Mutations in a minibinder against a Burkholderia papain-like cysteine peptidase

The target is a papain-like cysteine peptidase from Burkholderia.

Target sequence: MYDHYISLGINCEAGFQFRRALGRDRSSFFNWNVTPPDALEKLLECDFADIGLPENLRFEGNGTLVRDVLYDYHFHWLGERLDSVNDGASDEFRSNRSRLDHLVEKFRTTLRAGSRIAFFYTCNGGDVLDRLPRIEALLDGKHGAKEFTLVALLSAEHAAQARTFESPRLVCRTVKRFAPWSDATDGHVSSWDALFREFPHASPMTLAGY

Starting binder sequence: MSESIQEIVEKIANGELSDKQIEKILKKAKKSGDIQELVKAMKEKSRQSNGESDGAMFFVYFRAAKIISEQ

Folding the sequences together gives this model.
């Protein structure tokens, strides 16, 4: 039984599946963002240092995503776009800053609490394969997670390749299909329900944590 | 339905409504012309919750966009 489900990326799919299965909102730092494998590793290595500094933010396209160029990390900016990337004094920036800081601290506190955690990373590309053992090690050594399983959700092709990296705390699984990038809410429900039966949550109705 | 946008937002954020129930509400809001107001209110709820209601907000955002694009 796991006390928390935590998504590490790559996108929002896992977060929506957690919300559906647990029947409540469970925000974590990574749930609603785009976290490429390089960004995940670097954020964990640096313990989120300097994430979201105004000088590192770039507004891309017409959507809500902003890119932190230090990490190549994409998160949603809630509100109107800044006129410049250095407008760190606006109420809108301070609100988004406060949201990032809260979710970082929630991540840190949750990992160090000695709880049993199921981490999920969904990636239909191969970029994560060589990084999985390092990510597992960082969750323990840098962030203090002691009892956990890292579930890498990969395409069937990449799951076969990733079996050489499996360990007691690092397992590879696949889903029948991944949600499309255009709609992360449209995941394959029966595949996810099978994962949740294999890695079951202990208290699905709690409001605290994940 | 006489429920205010704010009452609906609170129910969604508190996990009181299933995904199917939320989708039904969004389809009704499209017909009544309130769908953008509902999305805006969910964004404000997420901001006020310091990110804890982000899941509810993004679910509404993505499903509203899909519903709008269908007609």

All structures and effects on binding described here are computed, and none has been tested experimentally.

1. Binding-wise, the A13S+G15S candidate is predicted to be essentially unchanged. Binder S13, in helix 1, and S15, in a loop, only graze the target's G23 to D25 stretch. These small polar side chains appear too peripheral to matter, and the starting design remains the baseline.

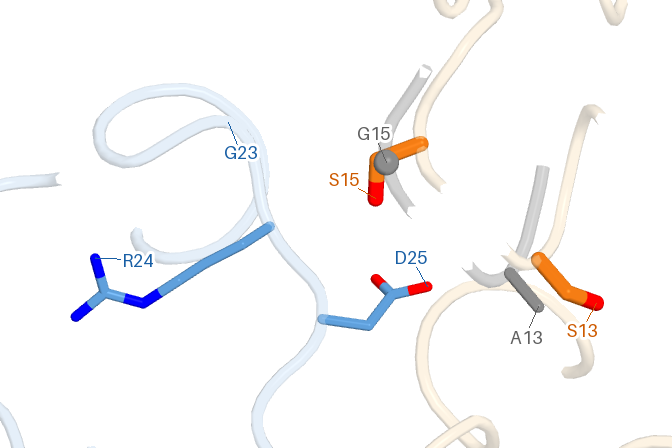
A13S and G15S beside target G23, R24 and D25, with old side chains gray, new ones orange and target residues blue. Here and below, any dashes link polar atoms that lie close in one sampled model; the text follows the consensus of the predictions, so the two can differ.

2. On the matter of A56L+R63A, both in helix 4, predicted binding suffers. Leucine keeps the backbone hydrogen bond to target D25 and rests against that residue, but alanine cannot replace arginine's hydrogen bond to target T185. Binder F59 also loses contact with target F16. These losses plausibly outweigh the added packing, and the baseline stands.

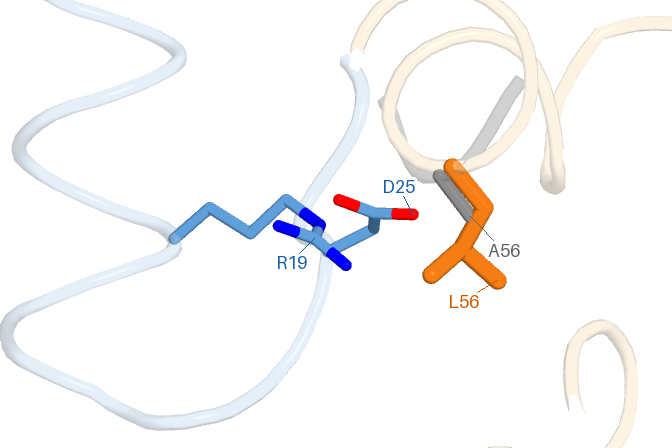
A56L with target R19 and D25.

3. Model output for M57F+F58A, in helix 4, indicates improved binding. Phenylalanine takes over methionine's hydrophobic contact with target L78, while alanine retains target F16 but gives up W32 and H76. Binder K43 now reaches target L78, and binder F62 meets target D183. Shifting the aromatic ring along by one position may seat the helix better, although neither mutation is tested alone. Both enter the baseline.

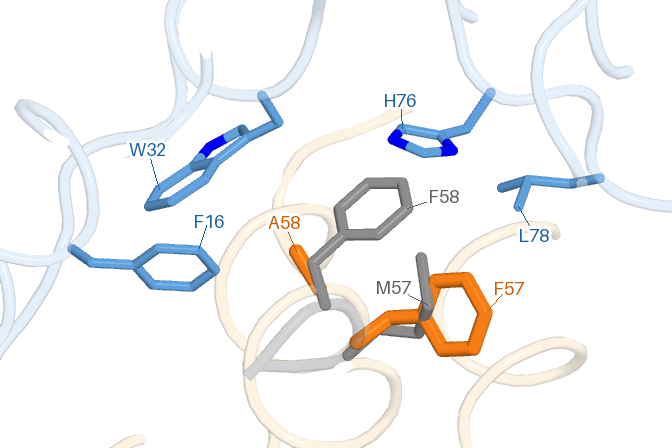
M57F and F58A with target F16, W32, H76 and L78.

4. Binding-wise, the E52W+A58E candidate is predicted to be severely impaired. In helix 4, tryptophan forfeits E52's salt bridge to target K106 and hydrogen bond to target H102. Binder E58 hydrogen-bonds to target H76 but brings a charge against target F16 and W32. Either the lost pairing or a partly buried carboxylate could be responsible, and neither mutation is kept.

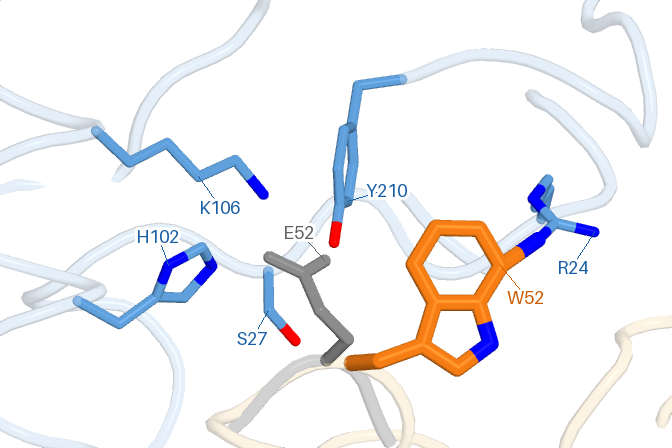
E52W with target R24, S27, H102, K106 and Y210.

5. On the matter of G51L+R63W, modeled binding suffers greatly. The candidate cannot be placed reliably on the target, so its contacts are unknown. In the baseline, which stays, loop residue G51 hydrogen-bonds through its backbone to target S27, and R63 bonds to target T185. Bulky hydrophobic groups may suit neither polar site.

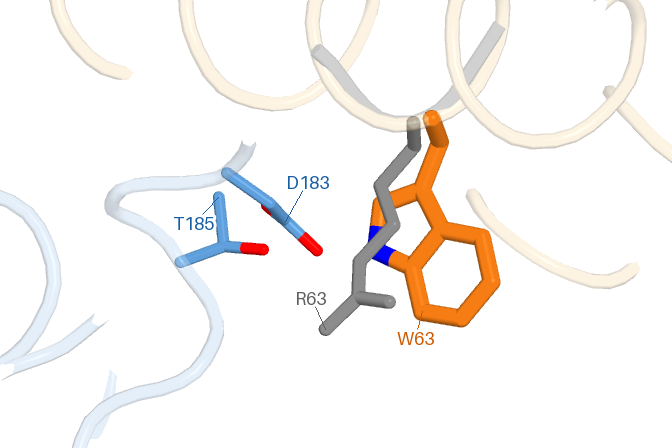
R63W overlaid on the baseline pose, with target D183 and T185.

6. Model output for S46A+F57R+R63Q shows much weaker binding, and the candidate is dropped. No dependable binding arrangement emerges. Binder S46, in helix 3, only brushes target L78, so the likelier causes are a charge replacing the ring that covers this leucine and a shorter, neutral side chain facing target T185.

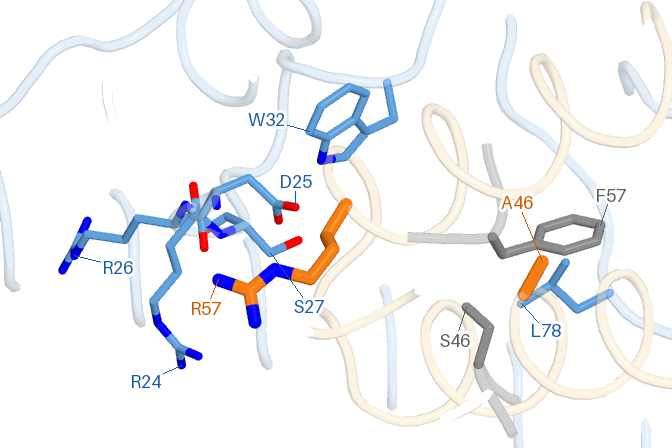
S46A and F57R overlaid on the baseline pose, with target R24, D25, R26, S27, W32 and L78.

7. Binding-wise, the N50H+D54E candidate is expected to be impaired. Histidine in the loop keeps asparagine's contacts with target S98 and H102 but loses the hydrogen bond to the backbone of target R99. Binder E54, in helix 4, preserves both the contact with target W32 and the salt bridge to R99. The missing backbone bond is a possible cause, though the longer acid could also fit less well. The baseline is unchanged.

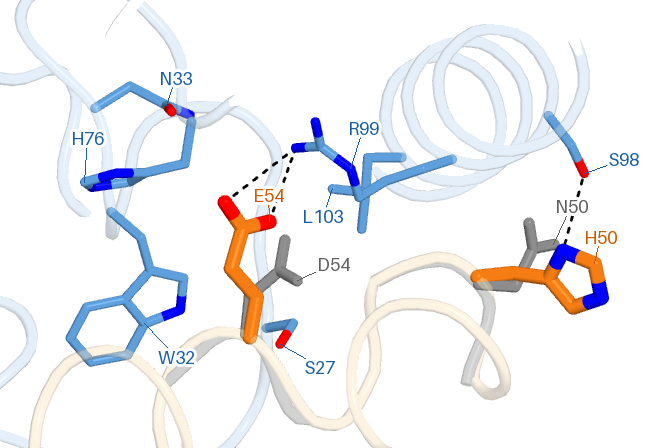
N50H and D54E with target S27, W32, N33, H76, S98, R99 and L103.

8. On the matter of G51S+K66R, predicted binding suffers heavily. Serine keeps the backbone bond to target S27 and adds contact with target L103, while arginine in helix 4 pairs with target D186 as well as D183. The contacts do not explain the decline. The loop may need a backbone conformation that glycine adopts most easily, and both mutations are discarded.

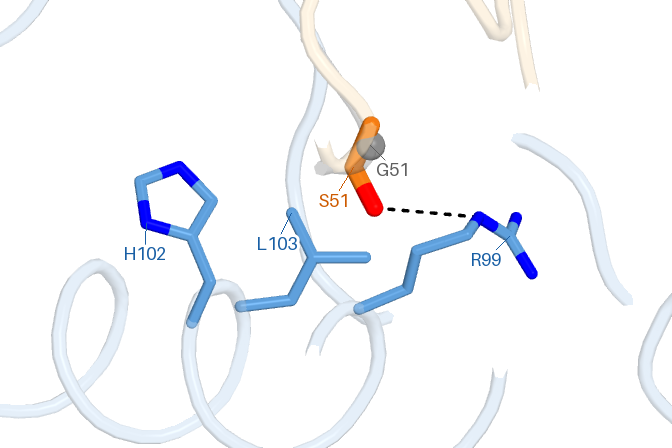
G51S with target R99, H102 and L103.

9. Model output for D19Q+R47N+F57R points to greatly impaired binding. The candidate has no trustworthy placement and is set aside. In the baseline, D19 in helix 2 forms a salt bridge with target R19, while R47 in helix 3 and F57 lie against target L78. Neutralizing the acid and reducing the leucine's nonpolar cover could both contribute.

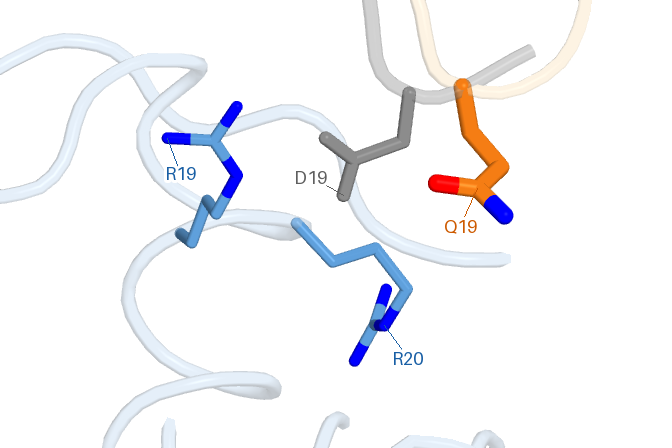
D19Q overlaid on the baseline pose, with target R19 and R20.

10. Binding-wise, the R47H+E52I candidate is computed to be far poorer. Histidine stays against target L78 and hydrogen-bonds to target S95, but isoleucine can bond to neither H102 nor K106 of the target. Binder N50 and G51 also lose their hydrogen bonds to target S98, R99 and S27, suggesting that E52 helps hold the preceding loop in place. The baseline is retained.

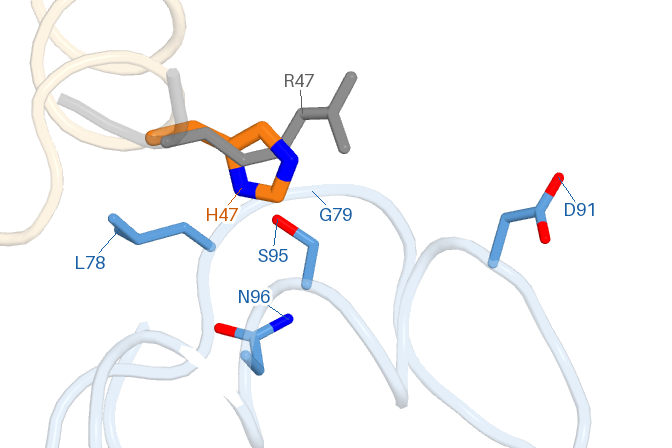
R47H with target L78, G79, D91, S95 and N96.

11. On the matter of N50D+A56I+F62E, expected binding falls sharply. Aspartate, lacking asparagine's donor group, loses the hydrogen bonds to target S98 and R99. Isoleucine makes a backbone bond to target D25. Binder E62, in helix 4, bonds to the backbone of target A184 but sits against hydrophobic F16 and close to the like charge of D183. Lost loop bonds and repulsion probably combine, and nothing is carried forward.

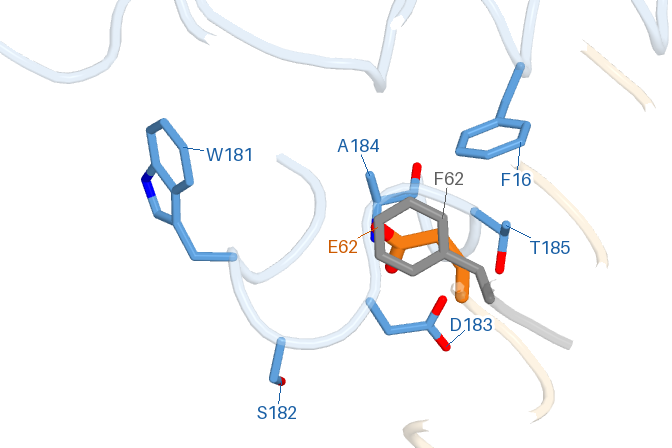
F62E with target F16, W181, S182, D183, A184 and T185.

12. Model output for K24E+G55D shows a large loss of binding, so the baseline holds. The position of this candidate on the target is uncertain. Binder K24, in helix 2, has no persistent target contact, whereas G55 in helix 4 lies near target F16, R19, D25 and W32. An aspartate there could crowd the site and repel D25, making it the likelier cause.

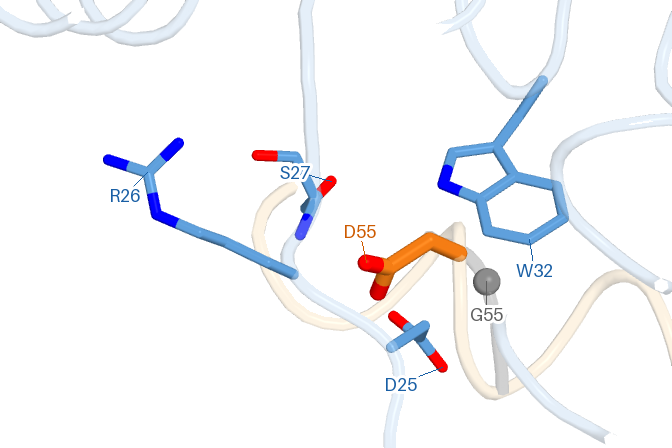
G55D overlaid on the baseline pose, with target D25, R26, S27 and W32.

13. Binding-wise, the I22M+E52R candidate is predicted to be much worse and is not adopted. It yields no reliable complex. Binder I22, in helix 2, has only marginal contact with target R19, while E52R would put a positive charge where an acid pairs with target K106. That reversal is the more plausible explanation.

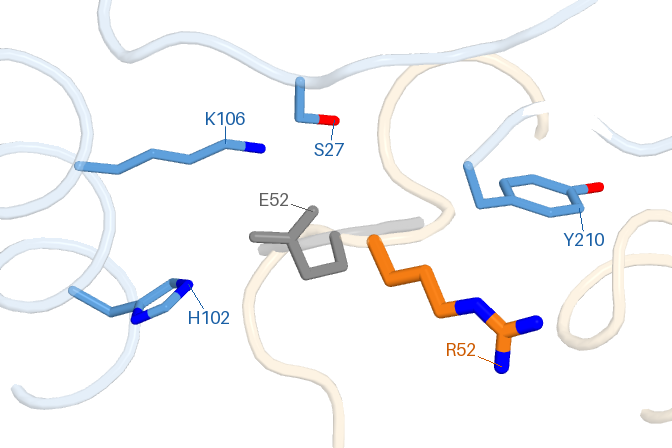
E52R with target S27, H102, K106 and Y210.

14. On the matter of K27R+S49T+F62V, predicted binding improves. Binder positions 27 and 49, in helices 2 and 3, make no lasting target contact before or after. Valine keeps phenylalanine's contacts with target F16, D183 and T185, giving up S182. Binder R47 gains a hydrogen bond to target S95, and binder N50 and E52 settle against target S98 and H102, respectively. A smaller hydrophobic residue may allow a closer fit, but its effect is not isolated. All three mutations join the baseline.

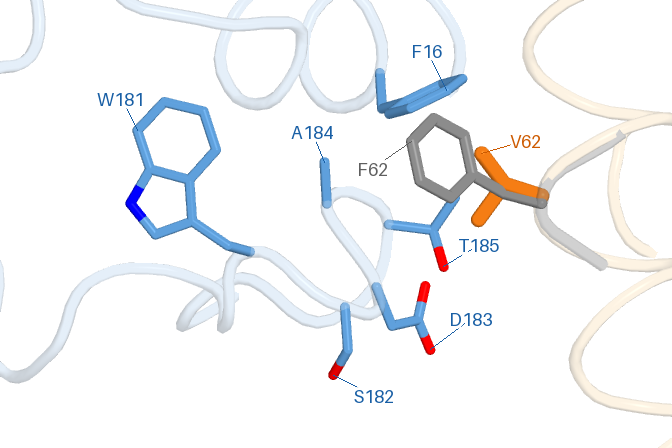
F62V with target F16, W181, S182, D183, A184 and T185.

15. Model output for D19N+I22Y indicates severely impaired binding. Asparagine loses the salt bridge to target R19, which tyrosine now engages through a hydrogen bond, and binder R47 loses its bond to target S95. A neutral partner seems a poor substitute for the acid, consistent with the candidate containing D19Q. The baseline stays.

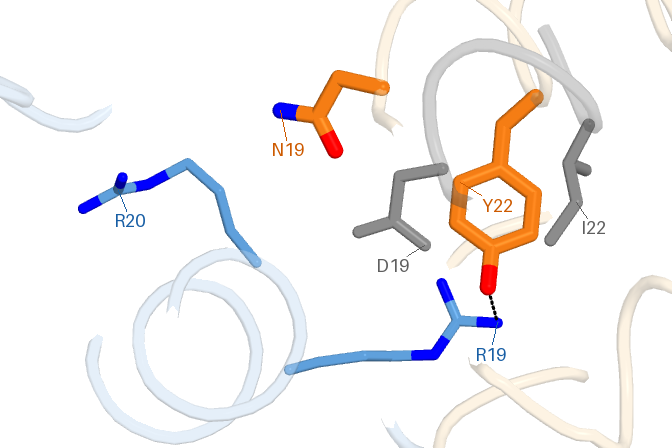
D19N and I22Y with target R19 and R20.

16. Binding-wise, the R47K+G51S+E52K candidate is predicted to be far weaker and is not kept. Binder K47 trades target S95 for contact with L78 and a salt bridge to E92, and binder S51 adds contacts with target H102 and L103. However, binder K52 loses the interactions with target H102 and K106, while binder N50 and D54 part from target S98 and W32. The result fits the earlier declines that accompanied replacement of G51 or E52.

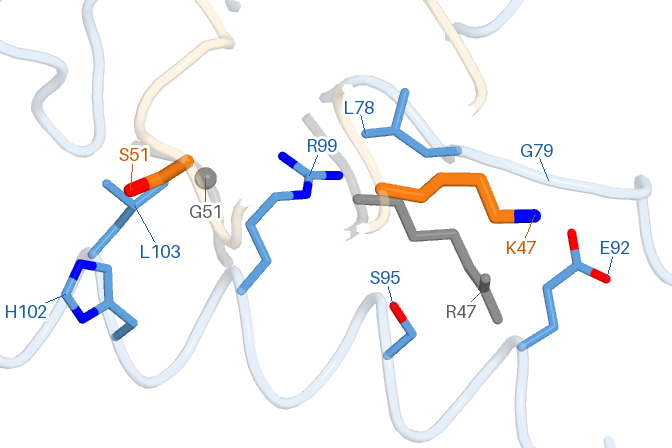
R47K and G51S with target L78, G79, E92, S95, R99, H102 and L103.

The best design overall is candidate 14, which carries K27R+S49T+M57F+F58A+F62V. It has a confidently modeled interface and is predicted to bind far better than the starting design.

Final binder sequence: MSESIQEIVEKIANGELSDKQIEKILRKAKKSGDIQELVKAMKEKSRQTNGESDGAFAFVYVRAAKIISEQ

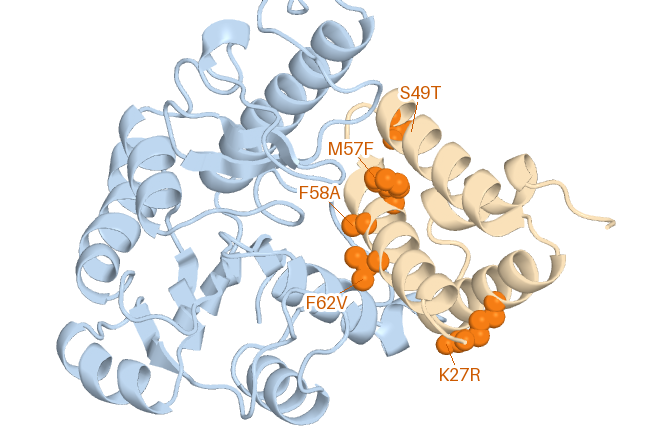
The final complex, with the target pale blue, the binder pale orange and side chains that differ from the start shown as orange spheres.

For this target, the predictions favor a hydrophobic face on binder helix 4: an aromatic ring at 57 against target L78, compact A58 against target F16 and W32, and F59 and V62 against target F16 and T185. Around that face they favor complementary charges, with binder D19, E52 and D54 pairing with target R19, K106 and R99, respectively, and binder R63 engaging target D183 and T185. Position 54 appears to need an acid, although only aspartate and glutamate are sampled. The preceding loop fares best with N50 bonding to target S98 and the R99 backbone, and with glycine at 51 beside target S27. From helix 3, K43 and R47 add contacts with target L78 and S95.

The predictions disfavor removing the acids at binder positions 19 and 52, replacing N50 or R63, adding side chains at 51 or 55, and placing charges at 57, 58 or 62. Because every candidate combines mutations, these preferences are inferences, best supported where the same position recurs with similar results, as at 51 and 52.